The target is the bacterial glycine reductase complex component B gamma subunit.

Target sequence: MIKVVHYINQFYAGIGGEEMAHIEPEVREGFVGPGMGLNGLLKKDGAEIVATVICGDSYFGENMEEAEAKILEMVKKQEPDLFVAGPAFNAGRYGVACGAICKAVNEKLGVPVMTAMYKENPGADMYKKSAYIVETRNSAVGMRQALPAMAKLALKLAKGEEVGTPAEDGYMPRGIRKNYFATDRGAKRAVEMLVKKLKGEEFVTEFPMPDFDRVDPQPAVKDITKAKIAIVTSGGIVPKGNPDHIESSSASKIGKYDIEGLMDLTSETHETAHGGHDPVYANEDPDRVIPVDVLREFEKEGKIGSLHRYFYSTVGNGTAVASSKKFGAETAKELVADGVDAVILTST

Starting minibinder sequence: GIQEVINQLRDILENADLDEEAKQLVIQAIQILQQLKEKYGDDENTQAVLEVPEDGNELVVLLFHIKPDGDTILIVIEILFAGKKSLKVEFFTY

Co-folded model of the target and the binder:
Amino acid sequence: MIKVVHYINQFYAGIGGEEMAHIEPEVREGFVGPGMGLNGLLKKDGAEIVATVICGDSYFGENMEEAEAKILEMVKKQEPDLFVAGPAFNAGRYGVACGAICKAVNEKLGVPVMTAMYKENPGADMYKKSAYIVETRNSAVGMRQALPAMAKLALKLAKGEEVGTPAEDGYMPRGIRKNYFATDRGAKRAVEMLVKKLKGEEFVTEFPMPDFDRVDPQPAVKDITKAKIAIVTSGGIVPKGNPDHIESSSASKIGKYDIEGLMDLTSETHETAHGGHDPVYANEDPDRVIPVDVLREFEKEGKIGSLHRYFYSTVGNGTAVASSKKFGAETAKELVADGVDAVILTST
Amino acid sequence: GIQEVINQLRDILENADLDEEAKQLVIQAIQILQQLKEKYGDDENTQAVLEVPEDGNELVVLLFHIKPDGDTILIVIEILFAGKKSLKVEFFTY
């Protein structure tokens, strides 16, 4: 029998609203509130909620370290195979608590963890890398859909089964975007290669970042025709005149350049600041490095969802790639915040 | 329980700034909940909560009931105040 511990706040436990949000952690045997529905689904496949941990949203938010420590001890005593929190929908404090507790349980006890909430819940962005988060509607009207989706993923996690894509298994993309490296390639060919890679291969699900804590197995993009695509280059393409003074080698800056409404980059509007490659090639047609014209054609034809409003440009070579990891990390945070699903990385 | 949600809805009728159409929808929800309480009871096999989303454009009642055969019923009552006002009741069995 698979043992599940469920976390809910004081409201879904039926204790009360804001007037009871100060209660300290407690544990009840079995299922409570939404756990009634979740347990009904789980028991059909040999799992059950053996305990429900409850905490007030104000207490948790105001005493996070203490609350987490108390909750961890309660969870540890149950020796669960899986920890499930929520669903929190768009309740901000509740979503943050669910995510934080999932992170703590997974890191300290090694137990698989998941929760569920609305995509704009602050807990989602904060904790989607620490736990699987089933996407819900922004209100509890979505409980009907949330509980079956939670149960399906919960059983996969508890059994050690392979979790599919976000679309297949109903969880939020975990902030990982597909990287595509196109060096010195024609714009159309680079985009065609990106489409082939997204359809045919499982990809690393994070932007290039130093010191990754773990490998996330989920692909970042399932359907390229709905994906928002951004271009990042180390090829130094900048507006003519190099207004940000991007260095010709080992650049210390990254330029962010608006292409809203542009269908093409030309030698009259853009140039390369890169001194370590053949600048004549890039200066003759900047689209050889930043394939705006081809991506606009693919956007119009429905082959991609949209082209992101900005491209990001710096100057790099083999040794400058190490310094560009910092630029990549900063750019990755912005691109994730802007909803970009995939990145084309280009150079000269 | 169901009775607590009924009481919360009555408090909303008395204290919230609702137009007449919105008041009638809340009254209908109370009447539905009274019928559900009579049908399913209000013991530990039946739990209900009233969610008030932050935007204030709706009320959501969630009612869970465990039937004698072990199946779980979820009843969702949505009262929408924004735009075209409505009341919707859905039954779902697990």
């Amino acid at each position: 029998m698979i043992k599940v511990v469920h976390y809910i706040n004081q409201f879904y436990a039926g204790i009360g609203g804001e007037e009871m949000a100060h209660i300290e952690p407690e544990v009840r045997e079995g299922f409570v509130g939404p756990g009634m529905g979740l347990n009904g689904l789980l028991k059909k496949d040999g799992a059950e909620i053996v305990a429900t941990v409850i905490c007030g949203d104000s207490y948790f938010g105001e005493n996070m370290e203490e609350a987490e420590a108390k909750i961890l001890e309660m969870v540890k005593k149950q020796e669960p195979d899986l920890f499930v929190a929520g669903p929190a929908f768009n309740a901000g404090r509740y979503g943050v608590a669910c995510g934080a507790i999932c992170k703590a349980v997974n890191e300290k006890l090694g137990v698989p963890v998941m929760t569920a909430m609305y995509k704009e819940n602050p807990g989602a962005d904060m904790y989607k890398k620490s736990a699987y988060i089933v996407e819900t509607r922004n209100s509890a009207v979505g409980m009907r859909q949330a509980l079956p989706a939670m149960a399906k993923l919960a059983l996969k996690l508890a059994k050690g089964e392979e979790v599919g894509t976000p679309a297949e298994d109903g969880y939020m993309p975990r902030g990982i975007r597909k990287n595509y490296f196109a060096t010195d390639r024609g714009a159309k060919r680079a985009v065609e290669m990106l489409v082939k890679k997204l359809k045919g291969e499982e990809f690393v699900t994070e932007f290039p970042m130093p010191d990754f804590d773990r490998v996330d197995p989920q692909p970042a993009v399932k359907d390229i025709t709905k994906a928002k695509i951004a271009i990042v280059t180390s090829g130094g393409i900048v507006p003519k005149g190099n207004p940000d003074h991007i260095e010709s080698s080992s650049a210390s800056k990254i330029g962010k350049y608006d292409i809203e409404g542009l269908m093409d980059l030309t030698s009259e509007t853009h140039e390369t600041a890169h001194g370590g490659h053949d600048p004549v090639y890039a200066n003759e047609d900047p689209d050889r490095v930043i394939p705006v014209d081809v991506l606009r054609e693919f956007e119009k034809e429905g082959k991609i969802g949209s082209l992101h409003r900005y491209f990001y440009s710096t100057v790099g070579n083999g040794t400058a790639v190490a310094s560009s990891k910092k630029f990549g990390a900063e750019t990755a945070k912005e691109l994730v915040a802007d909803g970009v699903d995939a990145v084309i990385l280009t150079s000269t | 329980g169901i009775q607590e949600v009924i009481n919360q809805l009555r408090d909303i009728l008395e204290n919230a700034d609702l137009d007449e159409e919105a008041k009638q929808l809340v009254i209908q929800a109370i009447q539905i909940l009274q019928q559900l309480k009579e049908k399913y009871g209000d013991d530990e096999n039946t739990q209900a909560v009233l969610e008030v989303p932050e935007d204030g454009n709706e009320l959501v009642v969630l009612l869970f009931h465990i039937k004698p055969d072990g199946d779980t019923i979820l009843i969702v009552i949505e009262i929408l105040f924004a735009g075209k006002k409505s009341l919707k009741v859905e039954f779902f069995t697990y």

All structures and effects on binding described here are computed predictions, not laboratory measurements.

## Mutant 1: E44W, E54H, Y94F

The binder's Tyr94 rests against target Gly37, Leu41, Leu147 and Pro148, and its backbone hydrogen-bonds to Lys44. In the binder's loops, Glu44 grazes target Met36 and Glu54 has no lasting contact. Once E44W, E54H and Y94F are introduced, predicted binding becomes far weaker. The mutant cannot be placed reliably, so contacts offer no explanation. The starting design remains the baseline.

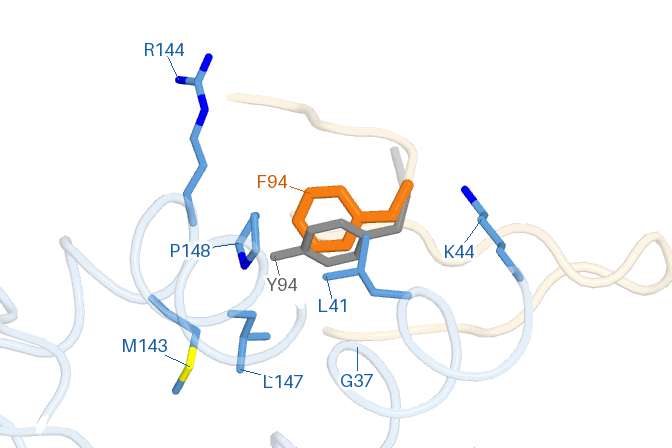
Y94F is overlaid on the baseline pose, with the old side chain gray, the new one orange, and target residues including Leu41, Leu147 and Pro148 blue. Each close-up shows one of several predicted models, with close polar atoms joined by dashes; some don't hold up in repeat predictions, and the text doesn't count them.

## Mutant 2: V49I, E51Y, T72L

On binder strand 1, Val49 touches target Phe11 and Tyr12, while Glu51 meets target Phe11 and Ala140 and hydrogen-bonds to the latter's backbone. Binder Thr72 brushes target Met36, Gly37 and Gly40. The computed outcome of these substitutions is a decline in binding, and the baseline stands. No dependable pose emerges, but tyrosine may be unable to reproduce the glutamate's hydrogen bond.

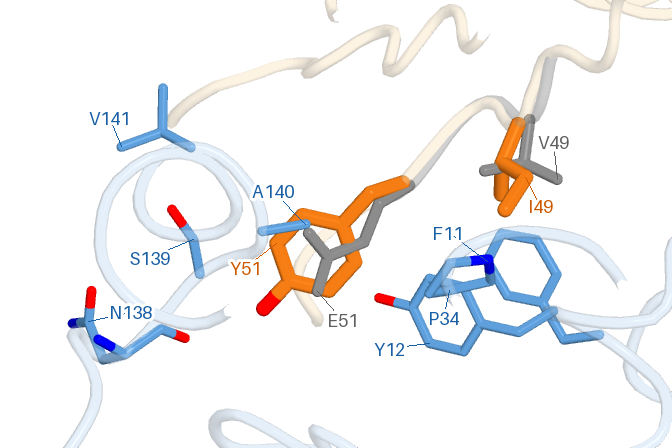
E51Y and V49I are overlaid on the baseline pose near target Phe11, Tyr12 and Ala140.

## Mutant 3: V60E, L62F, E78Y

Binder Val60 contacts target Ala140 and Val141, binder Leu62 contacts Ala140 and Met143, and binder Glu78 contacts Val141. In this mutant the modelled interaction is greatly weakened, and nothing is kept. Its placement is uncertain, though a charge at position 60 plausibly suits this nonpolar patch poorly, and a ring at 62 could crowd it.

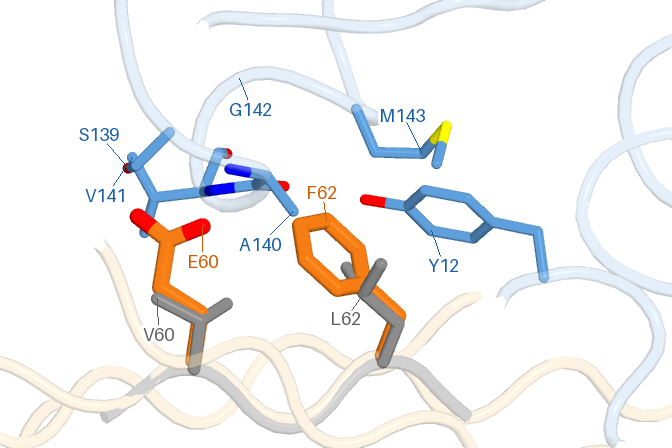
L62F and V60E are overlaid on the baseline pose beside target Ala140, Val141 and Met143.

## Mutant 4: Q47F

Gln47, on binder strand 1, hydrogen-bonds to the backbone of target Gly33 and leans on Met36. Predicted affinity after Q47F is greatly improved, and this becomes the baseline. The pose shifts, with Phe47 lying against target Tyr12, Ala13, Gly14, Gly33 and Met36. Glycine and alanine leave the backbone accessible to a flat ring, and covering that surface probably more than repays the lost hydrogen bond.

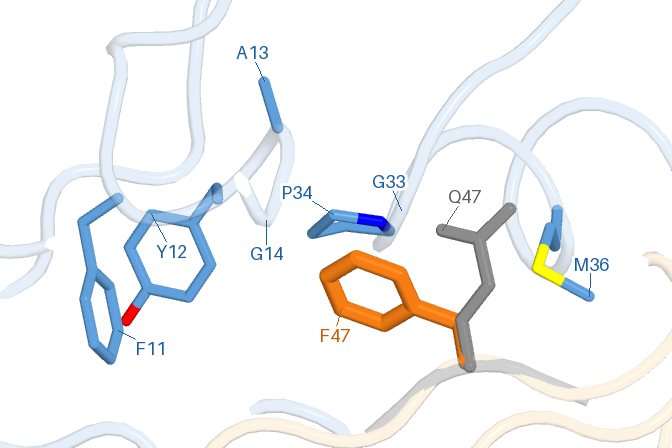
Q47F is shown with target Tyr12, Ala13, Gly14, Gly33 and Met36.

## Mutant 5: E78V

Glu78, on binder strand 3, lies against target Val141. The model estimates that E78V diminishes binding, so the glutamate stays. Valine still touches Val141, in a shifted pose, and the contacts do not explain the loss. A nonpolar neighbor alone is evidently a poor reason to make a side chain nonpolar.

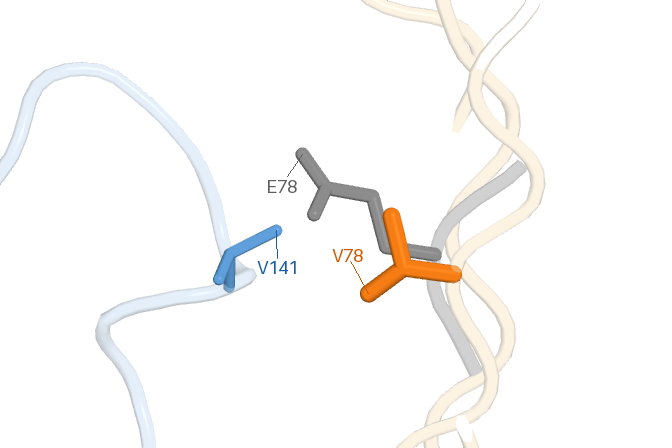
E78V is shown beside target Val141.

## Mutant 6: F47I, I66F, L74W, F92E

Binder Phe47 covers the patch around target Tyr12 and Gly33. Binder Ile66 meets target Phe31 and Met36, Leu74 meets target Met143 and Arg144, and Phe92 meets target Arg144 and Pro148. The mutant is expected to bind far worse and is set aside. With no trustworthy pose, the cause is open: losing the ring at 47 and crowding at 66 or 74 are both candidates.

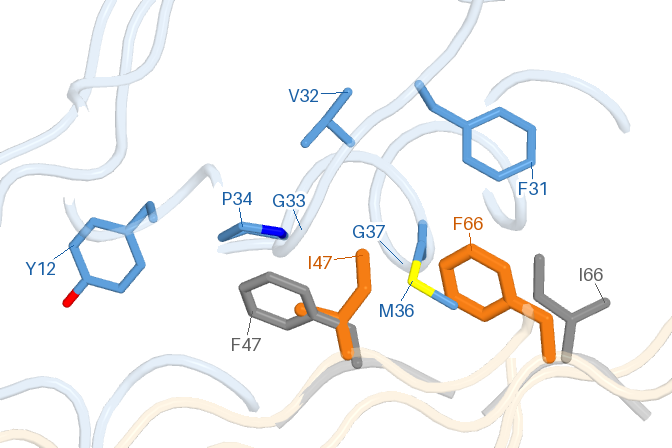
F47I and I66F are overlaid on the baseline pose near target Tyr12, Phe31 and Met36.

## Mutant 7: E51D, V60I, V76G

Binder Glu51 touches target Phe11 and bonds to the Ala140 backbone. Binder Val60 sits against target Ala140 and Val141, the latter also grazed by binder Val76. Once these substitutions are introduced, predicted binding becomes much weaker, leaving the baseline unchanged. The pose is unresolved. Aspartate may be too short for the hydrogen bond, and glycine tends to destabilize a strand.

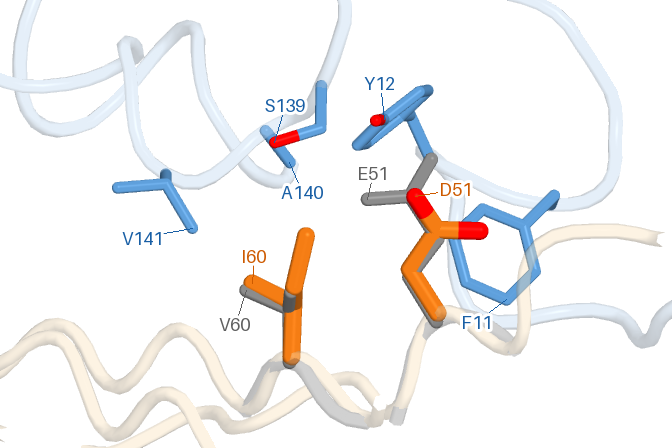
E51D and V60I are overlaid on the baseline pose by target Phe11, Ala140 and Val141.

## Mutant 8: L62V, F64D, G70S, E90D

Binder Phe64 nestles among target Gly33, Pro34, Met36, Gly37, Met143 and Leu147. Binder Leu62 touches target Ala140 and Met143, the Gly70 backbone bonds to target Lys43, and Glu90 skims target Arg144. The computed outcome is a steep decline in binding, and the mutant is dropped. No reliable pose results. Putting a charge in the nonpolar site of Phe64 is the likeliest cause, although F64D is not tested alone.

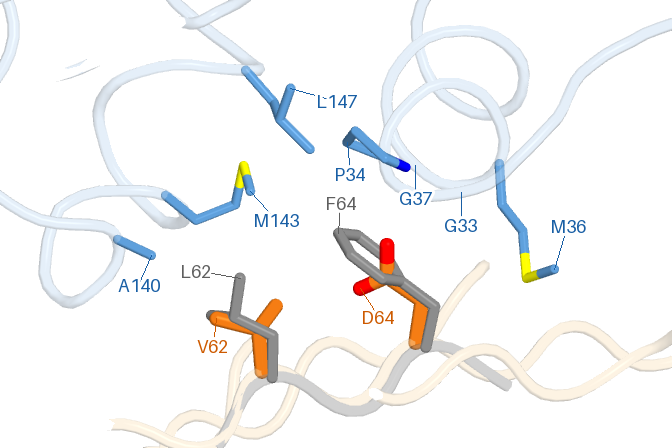
F64D and L62V are shown with target Pro34, Met36, Met143 and Leu147.

## Mutant 9: E51Q, E58T, L62Q

Binder Glu51 contacts target Phe11 and the Ala140 backbone, Glu58 brushes target Ser139 and Val141, and Leu62 meets target Ala140 and Met143. In this mutant the modelled interaction is severely weakened, so the baseline holds. The complex is too uncertain to read, but a polar amide at 62 may be costly to bury against methionine.

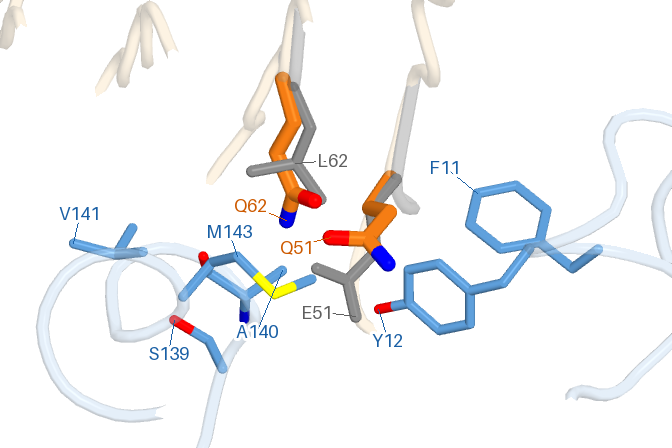
E51Q and L62Q are overlaid on the baseline pose near target Phe11, Ala140 and Met143.

## Mutant 10: F47V, L62M, V76Y

Binder Phe47 bridges the target segments around Tyr12 and Gly33, Leu62 adjoins target Ala140 and Met143, and Val76 just reaches target Val141. Predicted affinity after these substitutions is sharply reduced, and none is retained. There is no convincing pose. Valine probably cannot span the surface the ring covers, though the other substitutions may contribute.

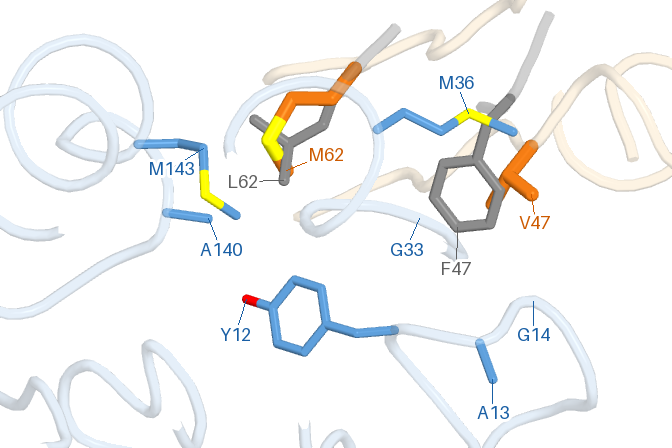
F47V and L62M are shown with target Tyr12, Gly33, Met36 and Met143.

## Mutant 11: P53N, E58H, F81L, F92E

Phe92, on binder strand 4, lies against target Arg144 and Pro148. Binder Glu58 grazes target Ser139 and Val141, while binder loop residues Pro53 and Phe81 make no consistent contact. The model estimates that these substitutions boost binding, and all enter the baseline.

In a shifted pose, Glu92 lies along target Arg144 and forms a salt bridge with it. Binder Glu90 now also presses against that arginine, Tyr94 hydrogen-bonds to its backbone, and Val76 settles onto target Val141. Binder His58 only brushes target Ser139, and the substituted loop residues still lack steady contacts. Fuller engagement of Arg144 is the likely benefit, but no substitution is isolated. F92E also appears in mutant 6, which suggests its companions caused that loss.

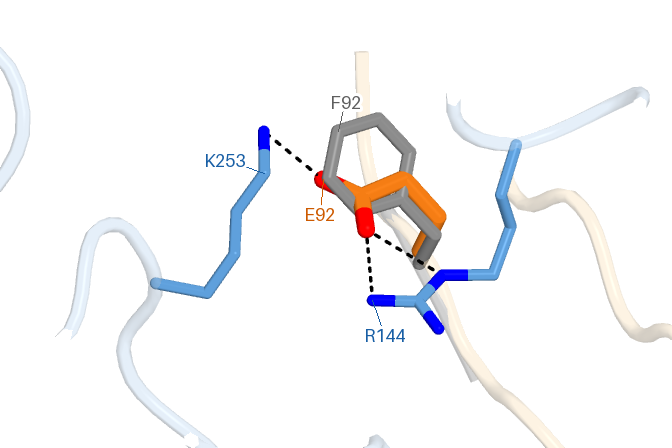
F92E is shown near target Arg144 and Lys253, with the earlier binder laid onto the new pose.

## Mutant 12: L63F, F64W, Y94F

Binder Phe64 occupies the site between target Pro34, Gly37, Met143 and Leu147. Binder Tyr94 lies by target Leu41 and bonds to the Arg144 backbone, while binder Leu63 has no stable contact. The mutant is expected to bind far worse and is not kept.

The pose moves, and Trp64 loses target Gly37 and Leu147. Phe94 keeps its nonpolar contacts but lacks the hydroxyl for the hydrogen bond. Binder Phe63 remains unengaged, and Glu51 trades target Phe11 for Ala140. An oversized ring and the missing hydroxyl could each be responsible.

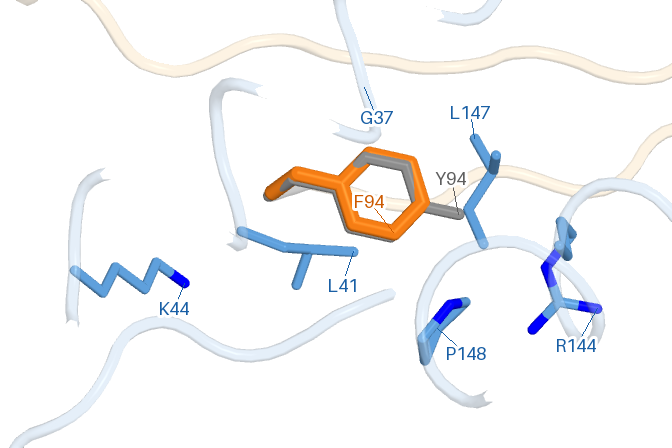
Y94F is shown near target Leu41, Arg144 and Pro148, with the earlier binder laid onto the new pose.

## Mutant 13: F47I, F64L, I66M, E90A

Binder Phe47, Phe64 and Ile66 surround target Met36, and binder Glu90 forms a salt bridge with target Arg144. Once these are replaced, predicted binding becomes far weaker, and the baseline stays. No clear pose is found. The replacements around Met36 are all hydrophobic, suggesting that ring shape and size matter beyond hydrophobicity, though E90A confounds the comparison.

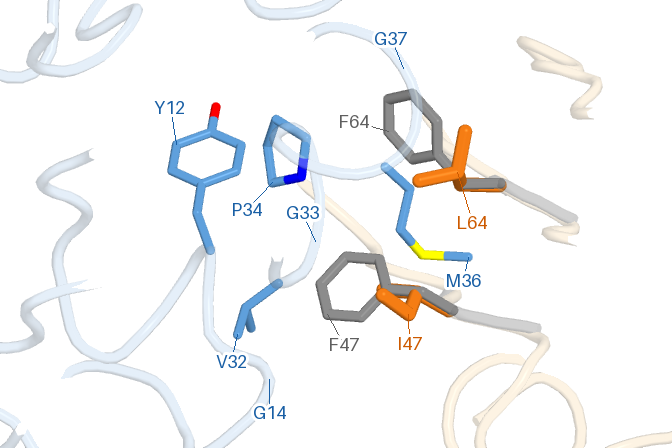
F47I and F64L are overlaid on the baseline pose near target Tyr12, Gly33, Pro34 and Met36.

## Mutant 14: F47N, V89W, F91M, E92Q

Binder Phe47 covers target Tyr12 through Gly14, Gly33 and Met36. On binder strand 4, Glu92 pairs with target Arg144, Phe91 skims it, and Val89 has no steady partner. The computed outcome is a large decline in binding, so nothing carries forward.

In the altered pose, Asn47 reaches only target Gly33, and Gln92 touches Arg144 without a salt bridge. Binder Trp89 and Met91 make no lasting contact. The lost ring and lost charge pair probably both contribute.

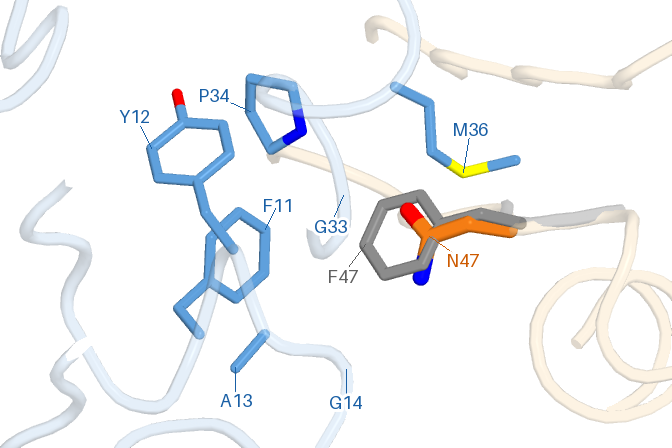
F47N is shown with target Tyr12, Gly14, Gly33 and Met36.

## Mutant 15: L62V, E90Y, F91E

Binder Leu62 touches target Ala140 and Met143, while binder Glu90 forms a salt bridge with target Arg144 and Phe91 grazes it. In this mutant the modelled interaction is strengthened, and it becomes the baseline.

The pose shifts, leaving Tyr90 against Arg144, Val62 against Met143 alone, and Glu91 without a steady contact. Binder Val49 and Glu51 gain close contact with target Tyr12 and Ala140, respectively. Tyrosine may offer the arginine a broad face while Glu92 supplies the countercharge, but the credit cannot be divided among the substitutions.

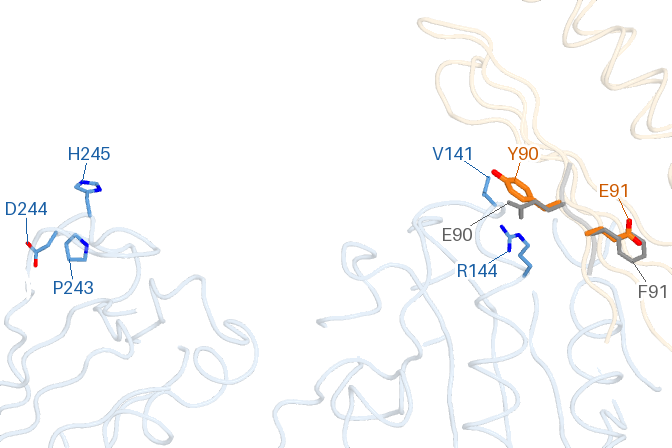
E90Y and F91E are shown with target Val141, Arg144 and Pro243 through His245.

## What the target wants

The best design overall is mutant 15, predicted to bind far better than the start, with a confidently modelled interface. It carries Q47F, P53N, E58H, L62V, F81L, E90Y, F91E and F92E.

Final sequence: GIQEVINQLRDILENADLDEEAKQLVIQAIQILQQLKEKYGDDENTFAVLEVNEDGNHLVVVLFHIKPDGDTILIVIEILLAGKKSLKVYEETY

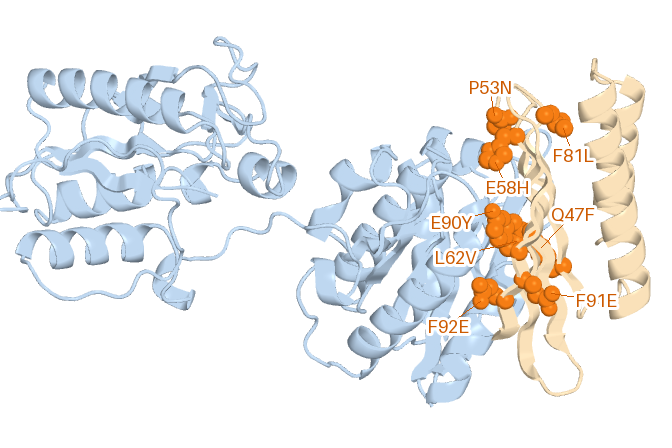
The whole final complex is shown with the target pale blue, the binder pale orange, and side chains that differ from the start as orange spheres.

The predictions favor a largely nonpolar sheet with phenylalanine at binder positions 47 and 64, covering the target from Tyr12 across Met36 to Leu147. Q47F is the only gain shown in isolation. Around these rings, they favor moderate aliphatic side chains at 49, 60, 62, 66 and 74, glutamate at 51 to reach the target's Ala140 backbone, and glutamate over valine at 78. Target Arg144 appears best served by binder Tyr90 alongside it, Glu92 as countercharge, and Tyr94 bonding to its backbone.

The predictions argue against replacing either phenylalanine, placing charged or polar groups at 60 or 62, changing Glu51, or removing the Tyr94 hydroxyl. These cautions rest on combined substitutions, so each remains an inference.